# Mutating a minibinder against a putative Reinekea nitroreductase

The target is a putative NAD(P)H nitroreductase from Reinekea.

Target sequence: MTFIENTDFLTGLQQRVSHPRLTAPAPNSDQMASCYQAAFRAPDHGRLRPWRFVEAQGDQRQALGAVLAQAMLLAQPELTDAQVDKLVNGPLRAPLVILCYAHLTEHPKVPASEQLLATGCAVYGLSLALRALGFGSVWRTGESCYTPAVHRALGLGADDQLVGYLYVGTATTADKSVPELSQDDFVSQFSPL

Starting binder: EEEDEGERAYRYALIMIIAVFLVMGELVEEYGMSPEEAFEVMRRNLRREERRLLKRYPEDSEAYRRVEEVFEIARELVEELARRFQQ

Folding the sequences together gives this model.
């Protein structure tokens, strides 16, 4: 088998950064369809295709924020007004917000943890594809991802697990520098004794 | 077509009110609430949301008045529904 070298792709992976400050325009539907095709190439044991994506844009972002806030308030009645405001206004910070969740299945050989990893790979692949088309994104999580009231209010079932919210749009700042990490801190040789 | 501040305030308040009703409808059975408990939570959350949203606008503004009006309608609806459950 012959490998094809692509240093432009490698450089793109090495230079990936999140863009927390996003404005219009969001990708159009053809651009998003192209990005989802890249996301669907995630490695996926058992070909279970556990990833699910729900887009919110325009007024859907206000509705999303309202639902998140009210569901969290039912779960945690002690939330402050500032905390409620943060939940309500969170989805308004980008022109497109994508709810990312895994649809988990009981499988004799593929545990839920591997299905979650496949979903994470799909979200990561989506973020790389968006960058390749000139868009920015940031993947946010938080307590709402693990709050059953939120899952029910969003219409997610008992076997569904939020993995986060991907905020998407046009970046308003230059790419920040990539951290320099030492390979020795993270990579070692197998040493059996 | 441009939307003035009063229209935006009304729409924003309406979205919040719909979320209160939607979330309660989805969760009343999951939380095992009696109808009385559910309506009391709805009253509380509507008061809280109205207070929170009114802080955004001057008290003499059209936006403030529009928010008050839609929350008054929402409270009347909750009381109508609560009364029907008592019968």
């Amino acid at each position: 088998m012959t490998f094809i070298e692509n240093t432009d792709f490698l450089t793109g992976l090495q230079q990936r950064v999140s863009h927390p400050r996003l404005t219009a325009p969001a990708p159009n539907s053809d651009q998003m369809a192209s990005c989802y095709q890249a996301a669907f190439r995630a490695p996926d044991h058992g070909r279970l295709r556990p990833w699910r994506f729900v887009e919110a844009q325009g007024d859907q972002r206000q509705a999303l924020g309202a639902v998140l806030a009210q569901a969290m308030l039912l779960a945690q009645p002690e939330l402050t007004d500032a905390q409620v405001d943060k939940l309500v206004n969170g989805p308004l910070r980008a022109p497109l917000v994508i709810l990312c969740y895994a649809h988990l299945t009981e499988h004799p050989k593929v545990p839920a943890s591997e299905q979650l990893l496949a979903t994470g790979c799909a979200v990561y692949g989506l973020s790389l594809a968006l960058r390749a088309l000139g868009f920015g994104s940031v993947w946010r999580t938080g307590e709402s991802c693990y709050t059953p009231a939120v899952h029910r209010a969003l219409g997610l079932g008992a076997d569904d697990q939020l993995v986060g919210y991907l905020y998407v749009g046009t970046a308003t700042t230059a790419d920040k520098s990539v951290p320099e990490l030492s390979q020795d801190d993270f990579v070692s040789q197998f040493s059996p004794l | 077509e441009e939307e003035d501040e009063g229209e935006r305030a009304y729409r924003y308040a309406l979205i919040m009110i719909i979320a209160v009703f939607l979330v309660m409808g989805e969760l009343v059975e999951e939380y095992g609430m009696s109808p009385e408990e559910a309506f009391e939570v709805m009253r509380r959350n509507l008061r809280r949301e109205e207070r929170r949203l009114l802080k955004r606008y001057p008290e003499d503004s059209e936006a403030y008045r529009r928010v008050e009006e839609v929350f008054e309608i929402a409270r009347e609806l909750v009381e109508e529904l609560a009364r029907r459950f008592q019968q």

All structures and effects on binding described here came from a prediction model, and none was measured in a lab.

## Round 1: N45K/R52H

N45K/R52H came out far behind the starting design in the prediction. On the binder's second helix, N45 had rested against target L73, while R52 lay over target V84 and formed a salt bridge with D85. Histidine is shorter and mostly neutral, so it probably could not replace that bridge. The variant had no reliable placement, however, and either mutation could have been responsible.

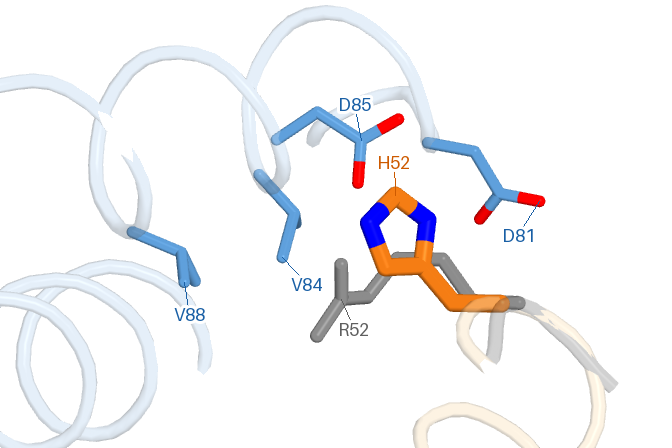
R52H overlaid on the earlier pose near D81, V84, D85 and V88, with the old side chain gray, the new one orange and target residues blue. These views use one predicted model apiece and draw its polar contacts as dashes; a bond that most other predictions lack is treated as absent in the text.

## Round 2: M33L/K55R

With M33L/K55R, predicted binding was essentially unchanged, and the start remained the baseline. Binder loop residue M33 had only grazed target L74, and leucine found no lasting contact. Arginine at binder position 55 kept the salt bridge to target D81, suggesting that either positive side chain would serve.

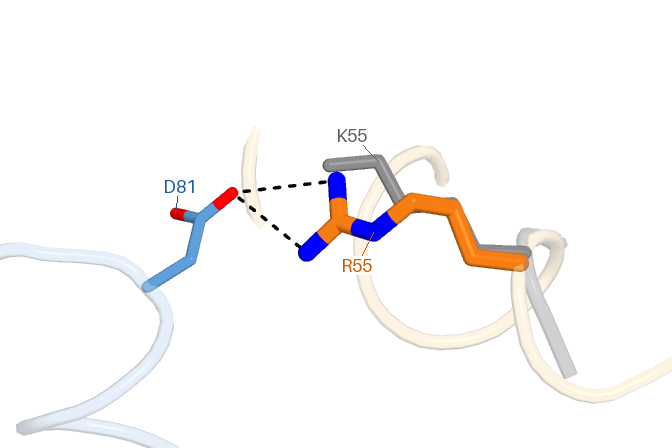
K55R beside target D81.

## Round 3: R48V/K55P

R48V/K55P was computed to be highly unfavorable. Binder R48 had leaned on target L73, hydrogen-bonded to the loop backbone at P77 and L79, and paired with D81, as had binder K55. Neither replacement can make those polar contacts, and proline may also have disrupted the second helix. The model could not settle on a complex.

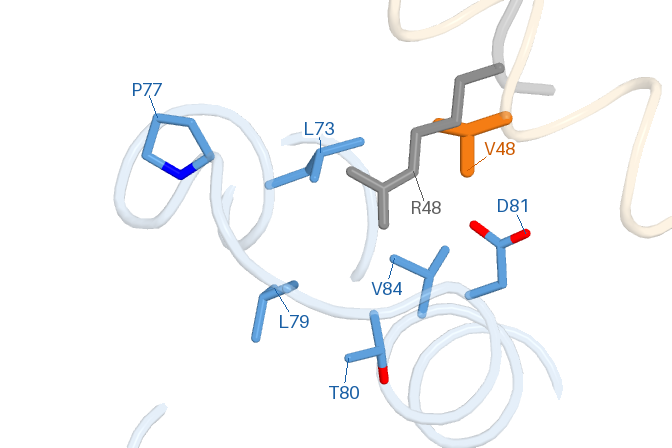
R48V near target L73, P77, L79, D81 and V84.

## Round 4: R11N/M16R

R11N/M16R gave a large predicted loss, with no dependable pose. In the binder's first helix, R11 had bridged to target D59 and hydrogen-bonded to Q62, while M16 touched target A66 and V88. Removing a charge pair and putting a charge against nonpolar side chains were both plausible costs.

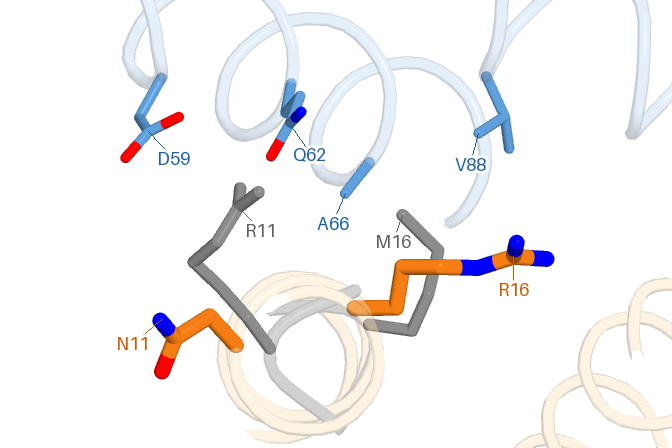
R11N and M16R with target D59, Q62, A66 and V88.

## Round 5: I15L/M24F

I15L/M24F was a much poorer predicted binder. Binder I15 had sat against target Q62, and binder M24 had just brushed target L74. Both replacements stayed hydrophobic, yet the model could not place the variant reliably. The old contacts did not explain so large an effect.

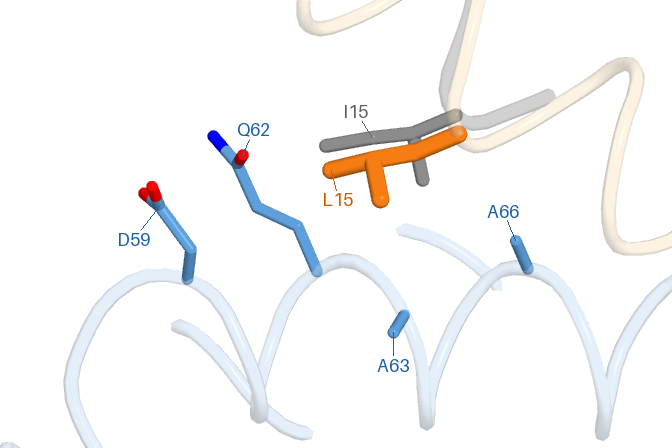
I15L near target D59, Q62, A63 and A66.

## Round 6: M16Q/E30D

M16Q/E30D came out ahead in the prediction and became the baseline. Binder Q16 still met target A66 but no longer V88, and the shorter D30 kept the salt bridge to target R152. Elsewhere, binder Y12 gained a backbone hydrogen bond with target Q62, and binder I15 reached target A63. Since both mutated sites gave up some packing, the benefit may have come from a small shift in how the first helix sat.

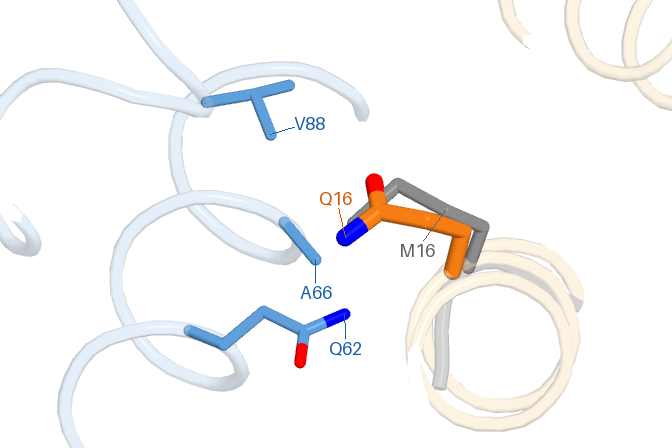
M16Q with target Q62, A66 and V88.

## Round 7: L27E/N45L

Predicted binding was stronger with L27E/N45L, so both mutations were carried forward. Binder E27 kept leucine's contact with target L74, dropped A149 and formed a salt bridge with R152. Binder L45 settled against target L73, which asparagine had only skimmed in the baseline. Each suited its neighbor, acid beside arginine and leucine beside leucine, though their contributions could not be separated. The gain came despite binder R11 losing its bridge to target D59.

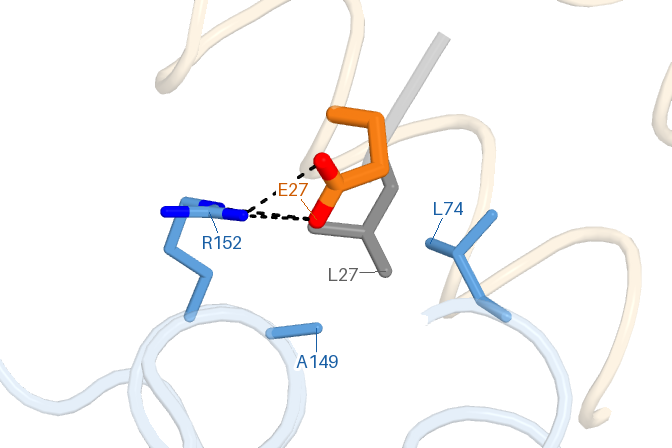
L27E with target L74, A149 and R152.

## Round 8: R48K/R56L

The prediction put R48K/R56L far behind the baseline. Binder K48 touched target L73 and kept the hydrogen bond to the L79 backbone, but lost the salt bridge to D81. Leucine at binder position 56 gave up a bridge to target D85. Arginine's branched tip can hold several partners at once, which lysine apparently could not do here, although either lost bridge might have mattered.

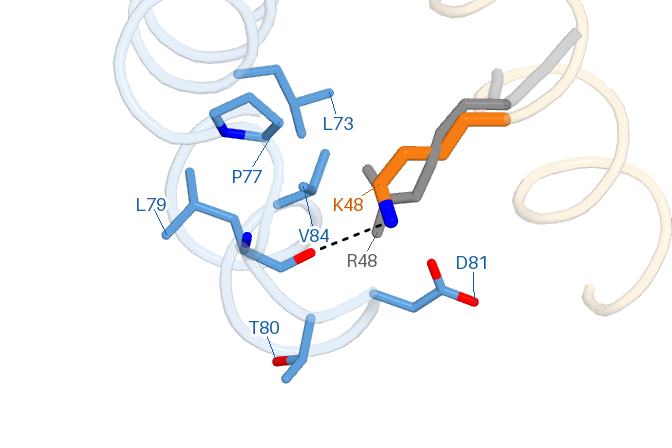
R48K near target L73, P77, L79, D81 and V84.

## Round 9: L22R/L45I

L22R/L45I made no real difference to predicted binding and was not kept. Binder L22 had been at the fringe of target V67, whereas arginine hydrogen-bonded to the backbone of target A153. Isoleucine moved the contact at binder position 45 from target L73 to L74. Both sites seemed tolerant, unless opposing effects canceled.

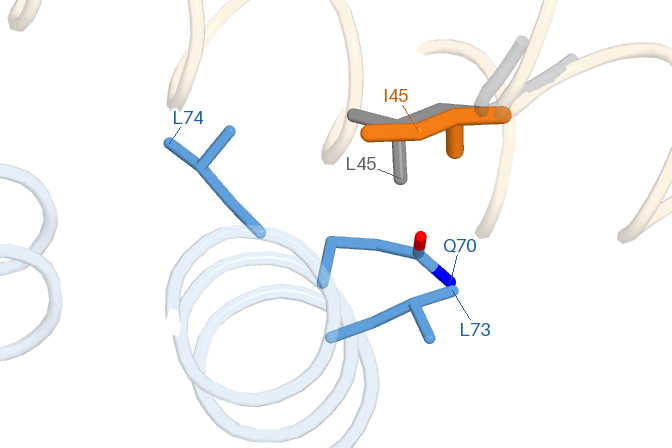
L45I with target Q70, L73 and L74.

## Round 10: V20I/R48S

A steep predicted loss followed V20I/R48S, and the pose became uncertain. Binder V20 had rested on target Q70, where a larger side chain might crowd the helix. Serine is too short to span target L79 and D81 as binder R48 had, making the missing arginine a likely cause.

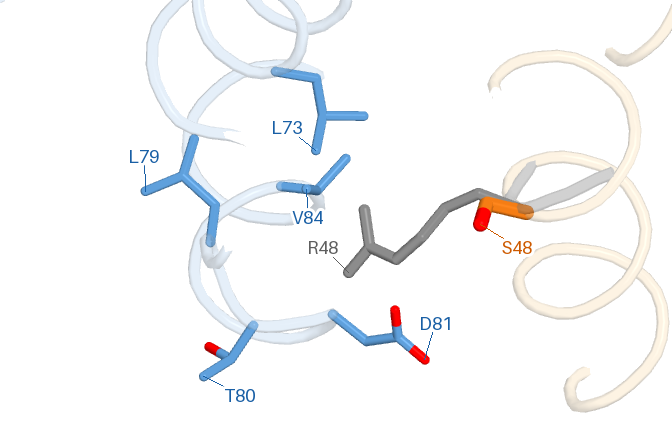
R48S overlaid on the earlier pose near target L73, L79, D81 and V84.

## Round 11: Q16E/R52K

Predicted binding was much weaker for Q16E/R52K, which found no convincing placement. Binder Q16 had touched target A66, a nonpolar neighbor with nothing to offer a charge. Binder R52 had lain across target D81 and V84 while bridging to D85, and lysine may have lacked the reach to do the same.

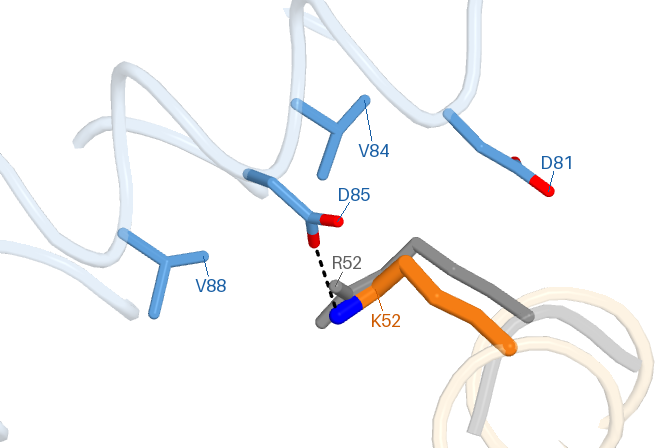
R52K near target D81, V84, D85 and V88.

## Round 12: E49R/R52L

E49R/R52L was also computed to be strongly unfavorable. Binder L52 kept the packing against target D81 and V84, and binder R49 took over the D85 salt bridge, giving up glutamate's hydrogen bond to target Q70. Binder A19 and V23 lost touch with Q70 too. Supplying the bridge from another position did not rescue the design, perhaps because the center of the interface loosened.

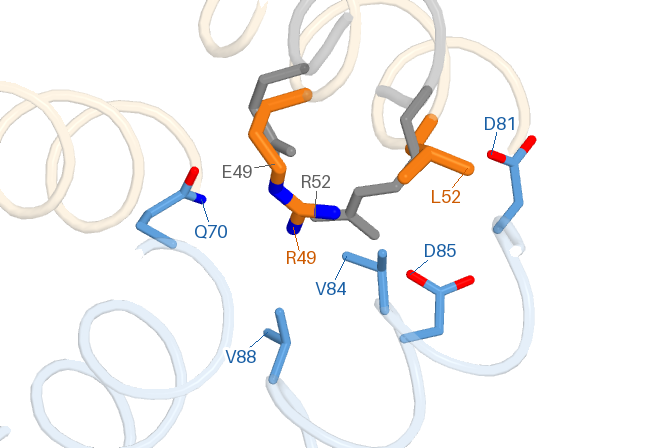
E49R and R52L with target Q70, D81, V84, D85 and V88.

## Round 13: E27M/R52L

E27M/R52L fell far behind in the prediction, without a trustworthy pose. The binder's E27 and R52 had formed salt bridges with target R152 and D85, respectively. Nonpolar replacements could support neither, which probably weakened both sides of the interface.

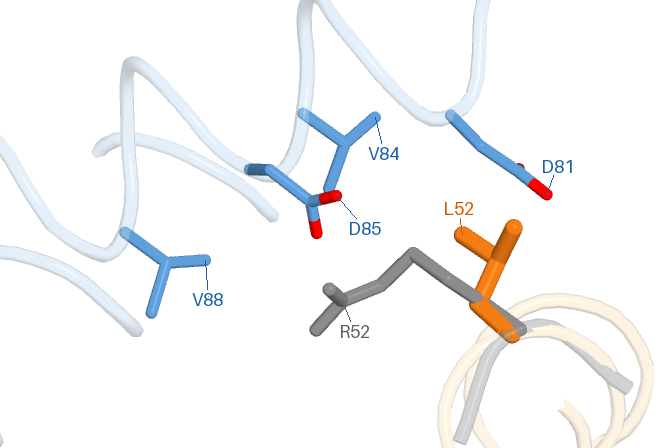
R52L overlaid on the earlier pose near target D81, V84, D85 and V88.

## Round 14: A19D/R52K

A19D/R52K produced a large predicted loss. Binder A19 had nestled among target A66, V67 and Q70, where aspartate would likely be cramped and poorly hydrated. The model could not position this variant with confidence, but binder R52 and its bridge to target D85 were altered too, so aspartate could not be singled out.

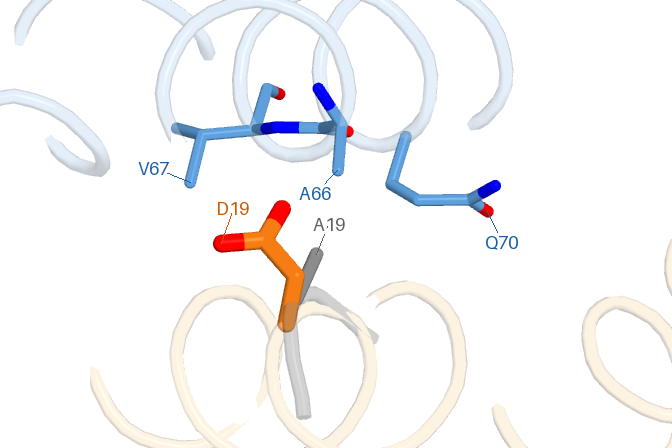
A19D overlaid on the earlier pose near target A66, V67 and Q70.

## Round 15: Q16W/E27Y

Q16W/E27Y made a far poorer predicted binder, again with no settled pose. Tryptophan added considerable bulk where binder Q16 had met target A66. Tyrosine could not reproduce binder E27's salt bridge to target R152. Crowding, the lost charge or both may have been responsible.

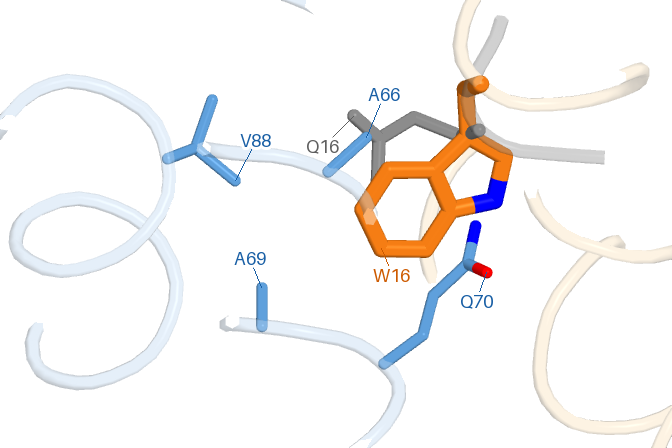
Q16W near target A66, A69, Q70 and V88.

## Round 16: L22K/E49T

L22K/E49T was computed to be favorable and became the baseline. Binder K22 stayed peripheral, lightly touching target V67 and A153, while T49 kept the hydrogen bond to target Q70 with a shorter, neutral side chain. Binder Y12 gained a hydrogen bond to target N89, Q16 shifted from target A66 to V88, and R48 regained target L73. These adjustments may have outweighed the loss of binder R56's bridge to target D85.

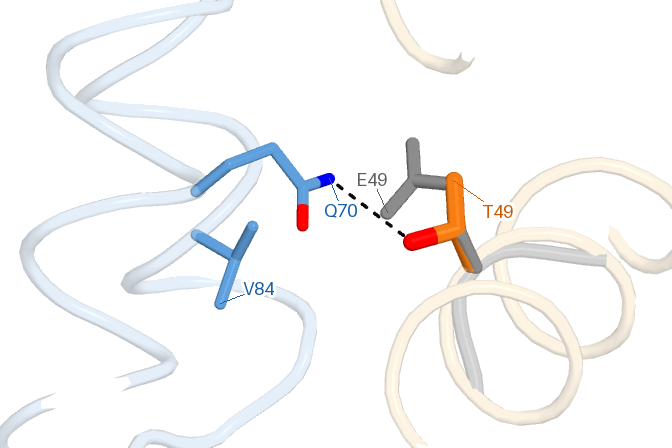
E49T with target Q70 and V84.

## Round 17: Q16M/E27D

With Q16M/E27D, predicted binding was far weaker. Binder M16 touched target A66 and Q70 as well as V88, and binder D27 still met target L74 and bridged to R152. Binder Y12 lost its hydrogen bond to target N89, but the contacts otherwise offered little explanation. A fuller-looking interface did not guarantee a better prediction.

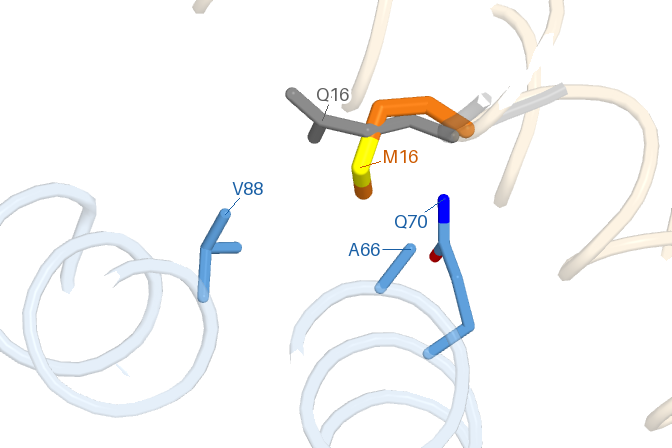
Q16M with target A66, Q70 and V88.

## Round 18: D30S/G32A

D30S/G32A brought a predicted gain and was kept. Binder D30 had by then been touching target R152 without a salt bridge, and serine preserved that contact. In the binder's loop, A32 reached R152 where glycine had made no lasting contact, while Y31 let go of it. With binder E27 supplying the charge, small neutral neighbors may have been enough.

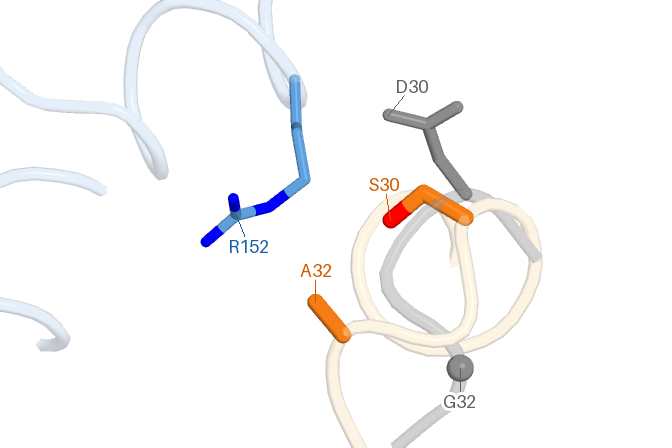
D30S and G32A beside target R152.

## The final design

The best design came from round 18 and combined M16Q, L22K, L27E, E30S, G32A, N45L and E49T. It came out far ahead of the start in the prediction, with a confidently modelled interface.

Final binder: EEEDEGERAYRYALIQIIAVFKVMGEEVESYAMSPEEAFEVMRRLLRRTERRLLKRYPEDSEAYRRVEEVFEIARELVEELARRFQQ

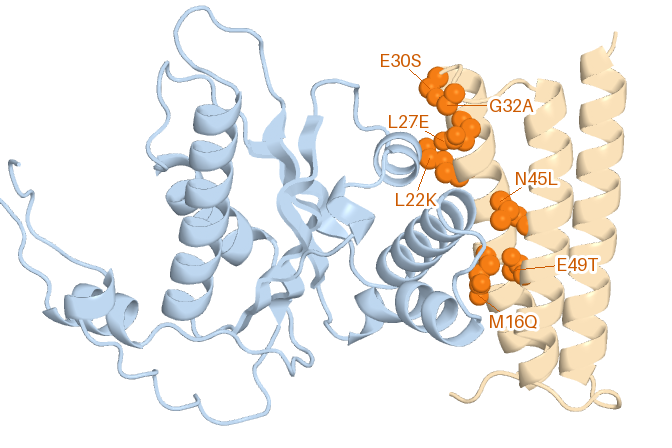
The final complex, with the target pale blue, the binder pale orange and side chains that differ from the start as orange spheres.

## What this target wants from a binder

The predictions favored arginines at binder positions 48 and 52, facing the target's loop backbone at P77 and L79 and its acidic D81 and D85. Every variant that replaced either had much weaker predicted binding, even with lysine, though each carried a second mutation. Nearby, the models accepted lysine or arginine at 55, leucine or isoleucine at 45 against target L73 or L74, and threonine at 49 for a hydrogen bond to target Q70.

On the binder's first helix, the favored designs kept compact nonpolar A19, V20 and V23 against the target helix around Q70, with Y12 and I15 near target Q62. Glutamine was preferred at binder position 16, while charged or aromatic residues there appeared only in large predicted losses. Target R152 was best served by binder E27, with small neutral residues at 30 and 32.

The predictions argued against trading away the two arginines or E27, and against adding charge or bulk at the center of the interface. Because all mutations came in pairs, these preferences remain inferences about the individual positions.